# Designing a minibinder against a SWIM-type domain protein

The target was a SWIM-type domain-containing protein from Morganellaceae, possibly just one domain of a larger chain. Its site combined short stretches of strand with the N-terminus and nearby loops, one of which carried a phenylalanine between two acidic residues.

Target sequence: MRVMKVYCPVCGEQATIRKIQMEGVDNIPHIYCSCNDFECGHTYMLTLTFSHTIQPSNLKSASNQPILPL

Starting binder, 91 residues: SLAAVIELLRRVLQVLRNVIEDLIEAKAAGDHDAVENDKENIRRIMPKAAERFGVSEDKMDRIGEKLAEVNSEDEAERVLEELVEEVMAAQ

In silico complex, binder last:
């Protein structure tokens, strides 16, 4: 299964992705969705942003430099 | 009222156009999983529309199957016109 399914946060019905845009200087994906329940009618946007590290990178990092999540 | 039916029909058509636009793009890309997901969404929408408009489920299922087989916007609009006709006839 390679389909990314999105669900309406209001009614729980599946939604259709209308477009994905990489907008702004931070290159964050904006995912525009339309609910498939015609009685709900919700249209909304999701973003993909960094959440948290599960395993640290093996790359060197400067311990004195702040690392800000995106 | 007839105005309420027309507004609900407009909403149904917009949702179907959204799904079908994705379906046509998925077919052109050869993305079989996306095609099947879009078809499943059409199958979920049509019975709800049948209930709301008082159209037989058999008629709506046939329209849904035709929608699942379109490959262009022009084909889709012709089938959507059938949907409009069935809905208006049921009123």
């Amino acid at each position: 299964m390679r389909v990314m399914k999105v669900y309406c946060p209001v009614c729980g019905e599946q939604a259709t992705i209308r477009k994905i845009q990489m907008e702004g200087v931070d290159n964050i994906p904006h995912i525009y969705c339309s609910c498939n329940d015609f009685e709900c009618g919700h249209t909304y946007m999701l973003t993909l942003t960094f959440s948290h590290t599960i395993q640290p990178s093996n790359l060197k990092s400067a311990s004195n430099q702040p690392i800000l999540p995106l | 009222s007839l105005a309420a039916v027309i507004e609900l029909l407009r909403r149904v058509l917009q949702v179907l156009r959204n799904v079908i636009e994705d379906l046509i793009e998925a077919k052109a890309a050869g993305d079989h999983d996306a095609v099947e997901n879009d078809k499943e969404n059409i199958r979920r929408i049509m019975p709800k529309a049948a209930e709301r408009f008082g159209v037989s489920e058999d008629k709506m299922d046939r329209i849904g199957e035709k929608l699942a087989e379109v490959n262009s916007e022009d084909e889709a609009e012709r089938v959507l016109e059938e949907l409009v006709e069935e809905v208006m006839a049921a009123q």

All structures and outcomes here were computed rather than measured, so every effect on binding is a prediction.

The starting binder met the target with two helices. Its Leu8, Val12 and Val15 on helix 1, and Ile45, Lys48, Ala49 and Arg52 on helix 2, surrounded the target's Phe38. Polar side chains reached the target's Glu13, Gln14, Arg18 and Glu39. Each variant was built on, and compared with, the best binder up to that point, called the working design.

## The target's Gln14, Asn36 and N-terminus

Mutating Arg11 to Leu and Asn41 to Asp together was predicted to be highly detrimental to binding. Arg11 had grazed the target's Phe38, and Asn41 had hydrogen bonded to its Gln14. The variant could not be placed reliably on the target, so its contacts were unknown. An aspartate cannot donate a hydrogen bond as an amide does, and it may have been repelled by the target's Glu13, but either mutation could have been responsible.

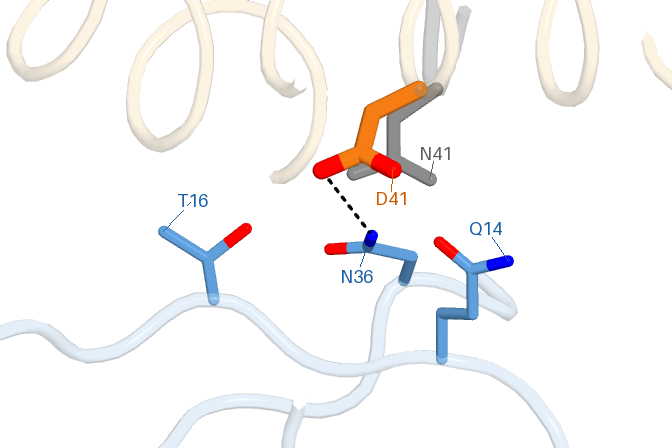
Asn41 to Asp near the target's Gln14, Thr16 and Asn36, with the old side chain in gray, the new one in orange and target residues in blue. The close-ups each come from a single predicted structure, whose polar contacts are dashed; only those that persist from model to model count as bonds in the text.

The Asp31 to Asn variant had a tighter predicted grip than before. In the loop between the helices, Asp31 had made no consistent contact with the target. Asn31 brushed the target's Met1 and Arg2, and the binder's Asp33 now rested against Arg2. Removing a charge while keeping the shape may have let the loop settle closer to the target's N-terminus. This became the working design.

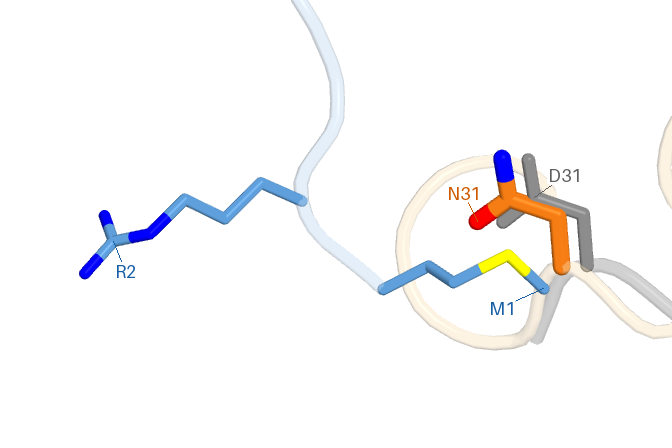
Asp31 to Asn beside the target's Met1 and Arg2.

Introduced into helix 1, Val19 to Phe severely compromised the predicted affinity. The valine had only just reached the target's Thr16 and Asn36, and with phenylalanine no dependable binding arrangement emerged. Such light contact can look like room to grow, but the ring was probably too large for the space.

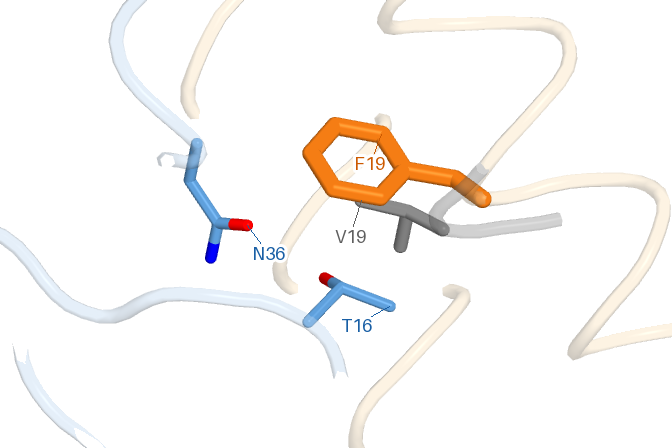
Val19 to Phe near the target's Thr16 and Asn36.

Asn31 to Tyr was likely detrimental to binding relative to the working design. The ring lay more fully against the target's Met1, but position 31 no longer reached Arg2, and the binder's Asp33 lost its contact with that arginine too. The extra surface on Met1 apparently did not make up for the disturbance around it.

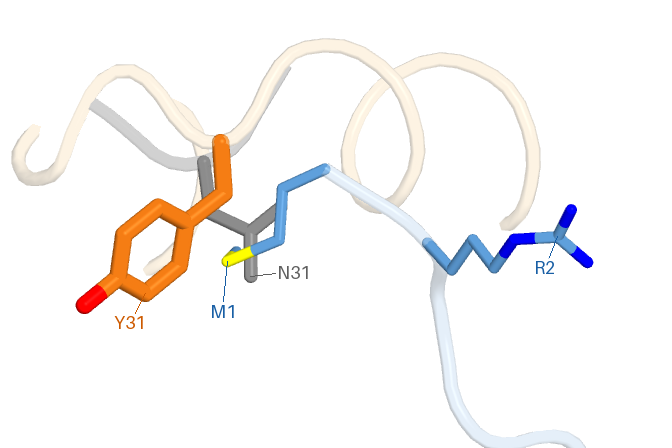
Asn31 to Tyr beside the target's Met1 and Arg2.

With Gly30 to Asp and Asn31 back to Asp, the modelled grip was looser. Position 30 stayed clear of the target, Asp31 only skimmed the target's Met1, and the binder's Asp33 again parted from Arg2. Undoing the earlier gain could account for this, although replacing a flexible loop glycine may also have cost something.

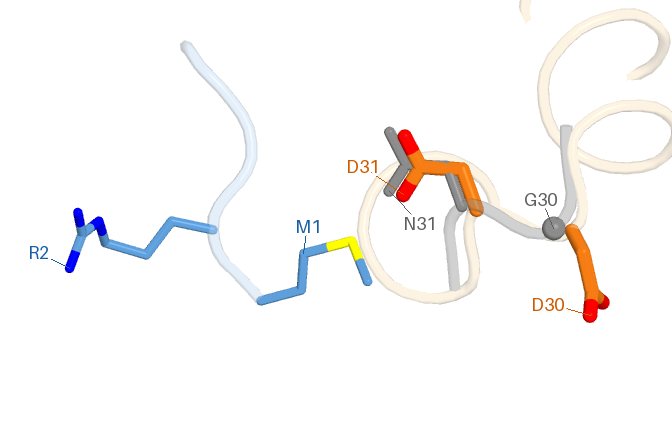
Gly30 to Asp and Asn31 to Asp, with the target's Met1 and Arg2.

Asp33 to Ser, at the start of helix 2, left the predicted affinity about the same. The aspartate had leaned on the target's Met1 and Arg2, whereas serine hydrogen bonded to the backbone of Met1. One interaction seemed to substitute for the other, suggesting that the negative charge was dispensable. The working design kept Asp33.

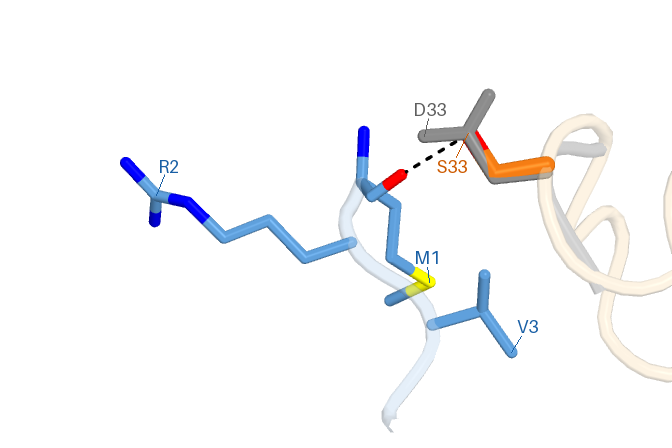
Asp33 to Ser near the target's Met1, Arg2 and Val3.

## The target's Arg18 and the binder's second helix

Asn18 to Tyr combined with Asp33 to Ile was expected to harm binding. Like the asparagine, Tyr18 hydrogen bonded to and lay against the target's Arg18, and it also reached Thr16 and Ser34. However, the binder's Glu21 lost its salt bridge to Arg18. Ile33 kept contact with the target's Met1 and traded Arg2 for Val3. The broken salt bridge was a plausible cost, though the two mutations could not be separated.

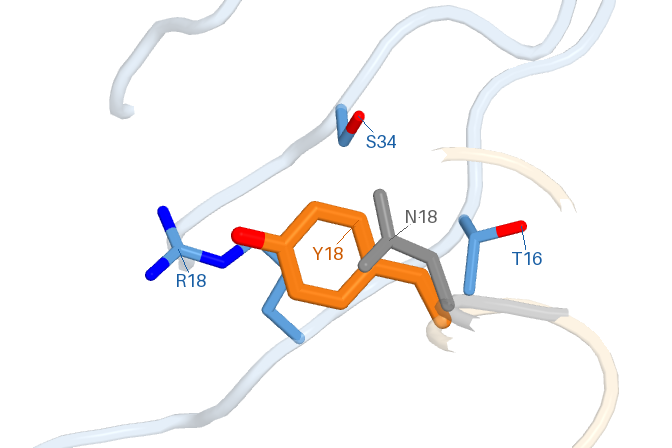
Asn18 to Tyr among the target's Thr16, Arg18 and Ser34.

The variant carrying Pro47 to Arg and Glu51 to Arg was predicted to hold the target more tightly. Neither position made lasting contact with the target, before or after. What changed was the binder's neighbouring Lys48, which left the target's Glu13 and formed salt bridges with Asp37 and Glu39, on either side of Phe38.

Removing a proline may have regularized helix 2, and the added positive charge may have suited this acidic loop. Neither mutation was tested alone, so the credit belonged to the pair. Both joined Asn31 in the working design.

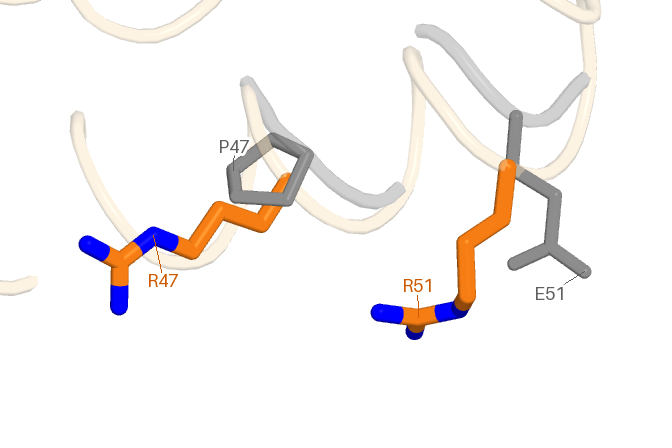
Pro47 to Arg and Glu51 to Arg, with no target residue close enough to be drawn.

Shortening Asn37 to Ser compromised the computed affinity. The asparagine had hydrogen bonded to the target's Gln14, while serine made only glancing contact with Val3, Lys5 and Gln14. The binder's Asn41 also lost its hydrogen bond to Gln14, and its Ala34 came away from Val3. Serine was probably too short to hold this part of the helix in place.

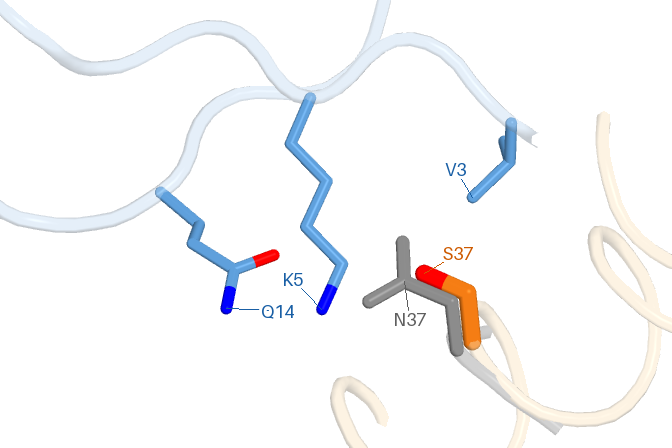
Asn37 to Ser near the target's Val3, Lys5 and Gln14.

## Around the target's Phe38, Val3 and Gln14

Gly30 to Ser together with Ala49 to Gln was predicted to be very damaging to binding. Gly30 had by now come within slight reach of the target's Met1, and Ala49 had sat against its Phe38. The variant gave no trustworthy model of the complex. A long polar glutamine would likely crowd the pocket for that ring, but a contribution from the loop mutation could not be excluded.

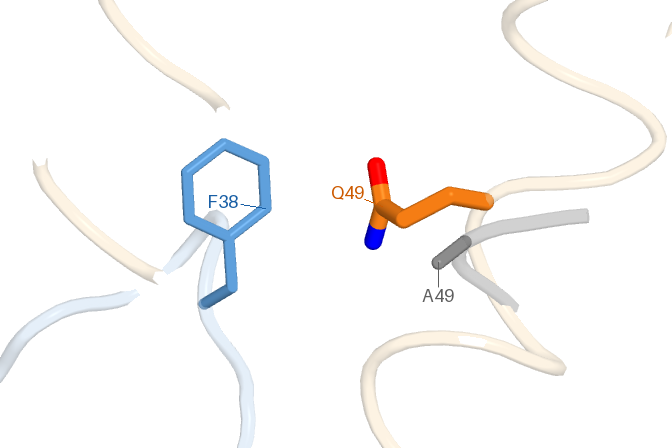
Ala49 to Gln next to the target's Phe38.

With Val12 to Tyr and Ala34 to Met, the predicted grip was far looser. Each larger side chain kept its partner on the target, Phe38 for Tyr12 and Val3 for Met34. New contacts also appeared, from the binder's Asp22, Lys48 and Phe53 to the target's Thr16, Asp37 and Phe38, respectively. Yet the binder's Ile45 lost touch with Phe38. The added bulk, from either mutation or both, may have shifted the ring out of its original seat.

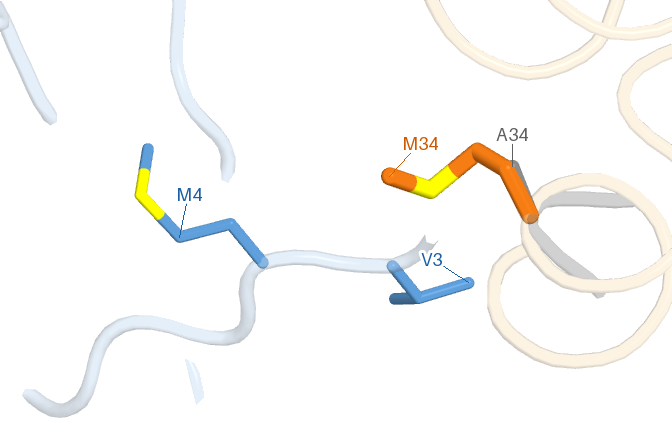
Ala34 to Met beside the target's Val3 and Met4.

Asn41 to Tyr on its own sharply reduced the predicted affinity. In place of the asparagine's hydrogen bond to the target's Gln14, tyrosine bonded to Glu13 and the Gln14 backbone, and lay against Gln14 and Asn36. The binder's Asn18 gained contact with the target's Thr16, while its Asp33 lost Met1. These contacts did not explain so large a drop, though the ring may have been too bulky for a spot that suited a compact amide.

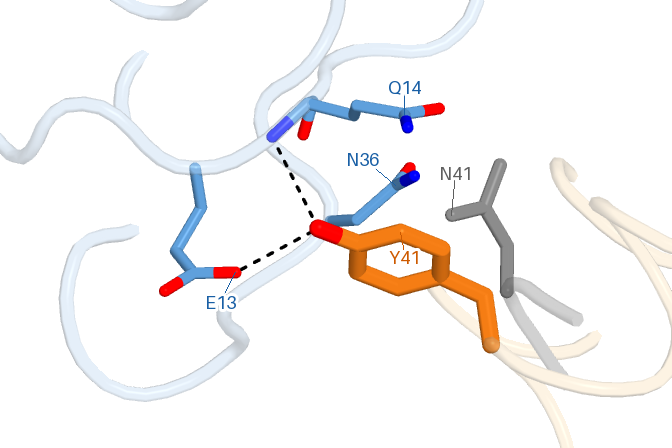
Asn41 to Tyr among the target's Glu13, Gln14 and Asn36.

## The flanks of the site and the acidic loop

Asn18 to Tyr, this time with Ala34 to Val, was likely detrimental to binding. Tyr18 rested on the target's Arg18 and Ser34 without the asparagine's hydrogen bond, and the binder's Glu21 again lost its salt bridge. Val34 made less contact with the target's Val3 than alanine had, and the binder's Asp33 slipped off Met1. Losing the same salt bridge in both Tyr18 variants suggested that the ring interfered with it, although tyrosine was never tried alone here.

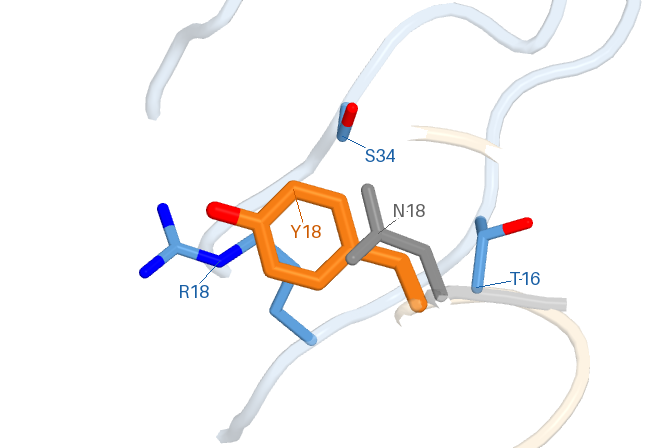
Asn18 to Tyr with the target's Thr16, Arg18 and Ser34.

The Asn31 to Leu variant had a looser modelled grip. In the working design, Asn31 now sat against the target's Met1. Leucine only grazed it, and the binder's Ala34 lost contact with the target's Val3. Together with the aspartate and tyrosine results, this suggested that the loop preferred a small, neutral, polar side chain, even beside a methionine.

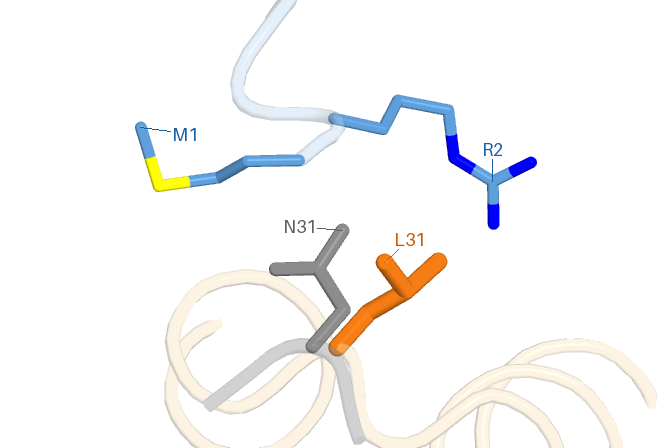
Asn31 to Leu beside the target's Met1 and Arg2.

Introduced together, Ala34 to Arg and Lys48 to Leu greatly weakened the predicted affinity. Leu48 still touched the target's Phe38 but could not form the lysine's salt bridges to Asp37 and Glu39. Arg34 made only marginal contact with the target's Val3, and the binder's Ile45 separated from Phe38. Lysine offers both a hydrocarbon stem for the ring and a charged tip for the acids, so its loss was a likely cause, though Arg34 may have shared the blame.

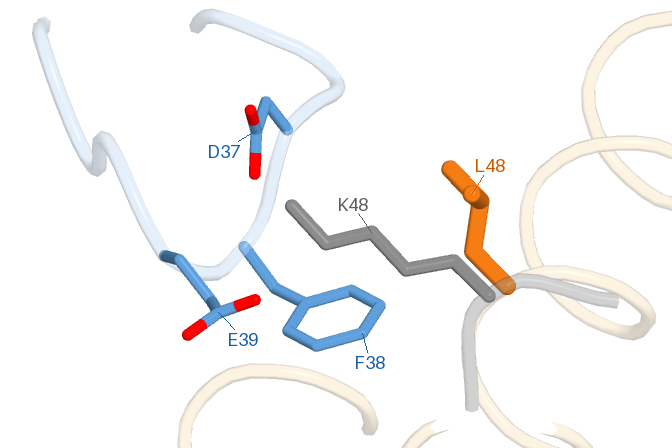
Lys48 to Leu facing the target's Asp37, Phe38 and Glu39.

Leu8 to Phe with Arg44 to Leu was expected to be unfavorable for binding. Leu8 had touched the target's Phe38, whereas the new ring lay against Glu39. Leu44 gave up the arginine's salt bridge to the target's Glu13 and found no other partner. The binder's Ile45 also lost Phe38, its Asp33 lost Met1, and its Arg52 no longer lay closely along Glu39. Both the disturbed pocket and the missing charge could have contributed.

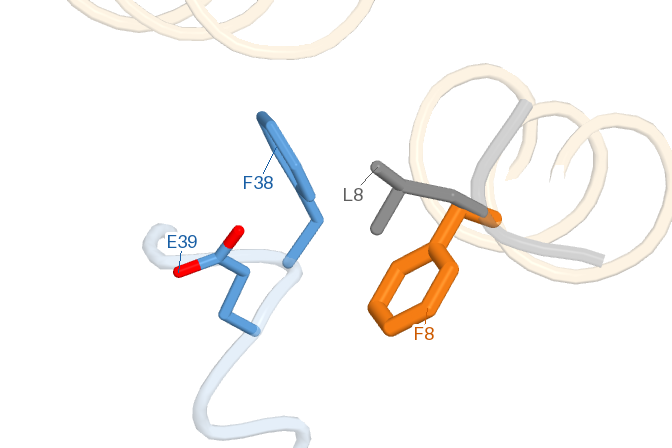
Leu8 to Phe near the target's Phe38 and Glu39.

## The complete interface

The best design overall carried Asp31 to Asn, Pro47 to Arg and Glu51 to Arg. It was predicted to bind far better than the starting design, and its interface was modelled with confidence.

Final sequence: SLAAVIELLRRVLQVLRNVIEDLIEAKAAGNHDAVENDKENIRRIMRKAARRFGVSEDKMDRIGEKLAEVNSEDEAERVLEELVEEVMAAQ

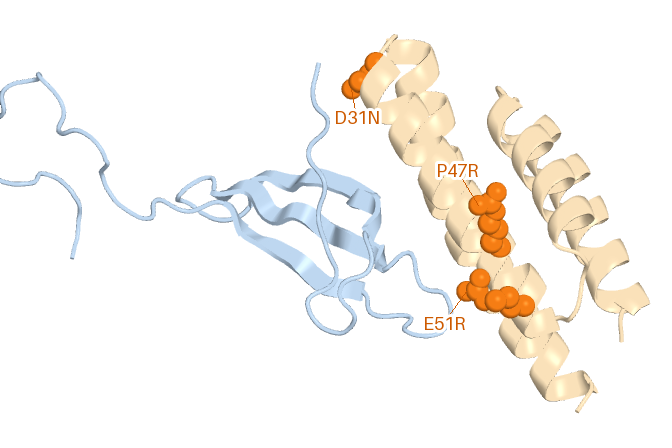
The final complex, with the target in pale blue, the binder in pale orange and the side chains that differ from the start as orange spheres.

For this target, the predictions favored a snug pocket around its Phe38, lined by the binder's aliphatic Leu8, Val12, Val15, Ile45 and Ala49. They favored long, basic side chains at the rim, with the binder's Lys48 and Arg52 flanking the ring and pairing with the target's Asp37 or Glu39, and Arg44 meeting its Glu13. The binder's Arg47 and Arg51 helped as a pair, apparently indirectly.

On the polar surface, the models preferred compact amides: the binder's Asn37 and Asn41 for the target's Gln14, and its Asn18 beside Glu21 for the target's Arg18. Near the target's N-terminus, they favored asparagine at binder position 31 and tolerated aspartate or serine at 33.

The predictions argued most directly against aromatic rings at binder positions 19, 31 and 41, leucine at 31 and a shorter side chain at 37. With less certainty, because those mutations came in pairs, they also argued against enlarging positions 8, 12, 18, 34 or 49, replacing Gly30, or removing the positive charge at 44 or 48.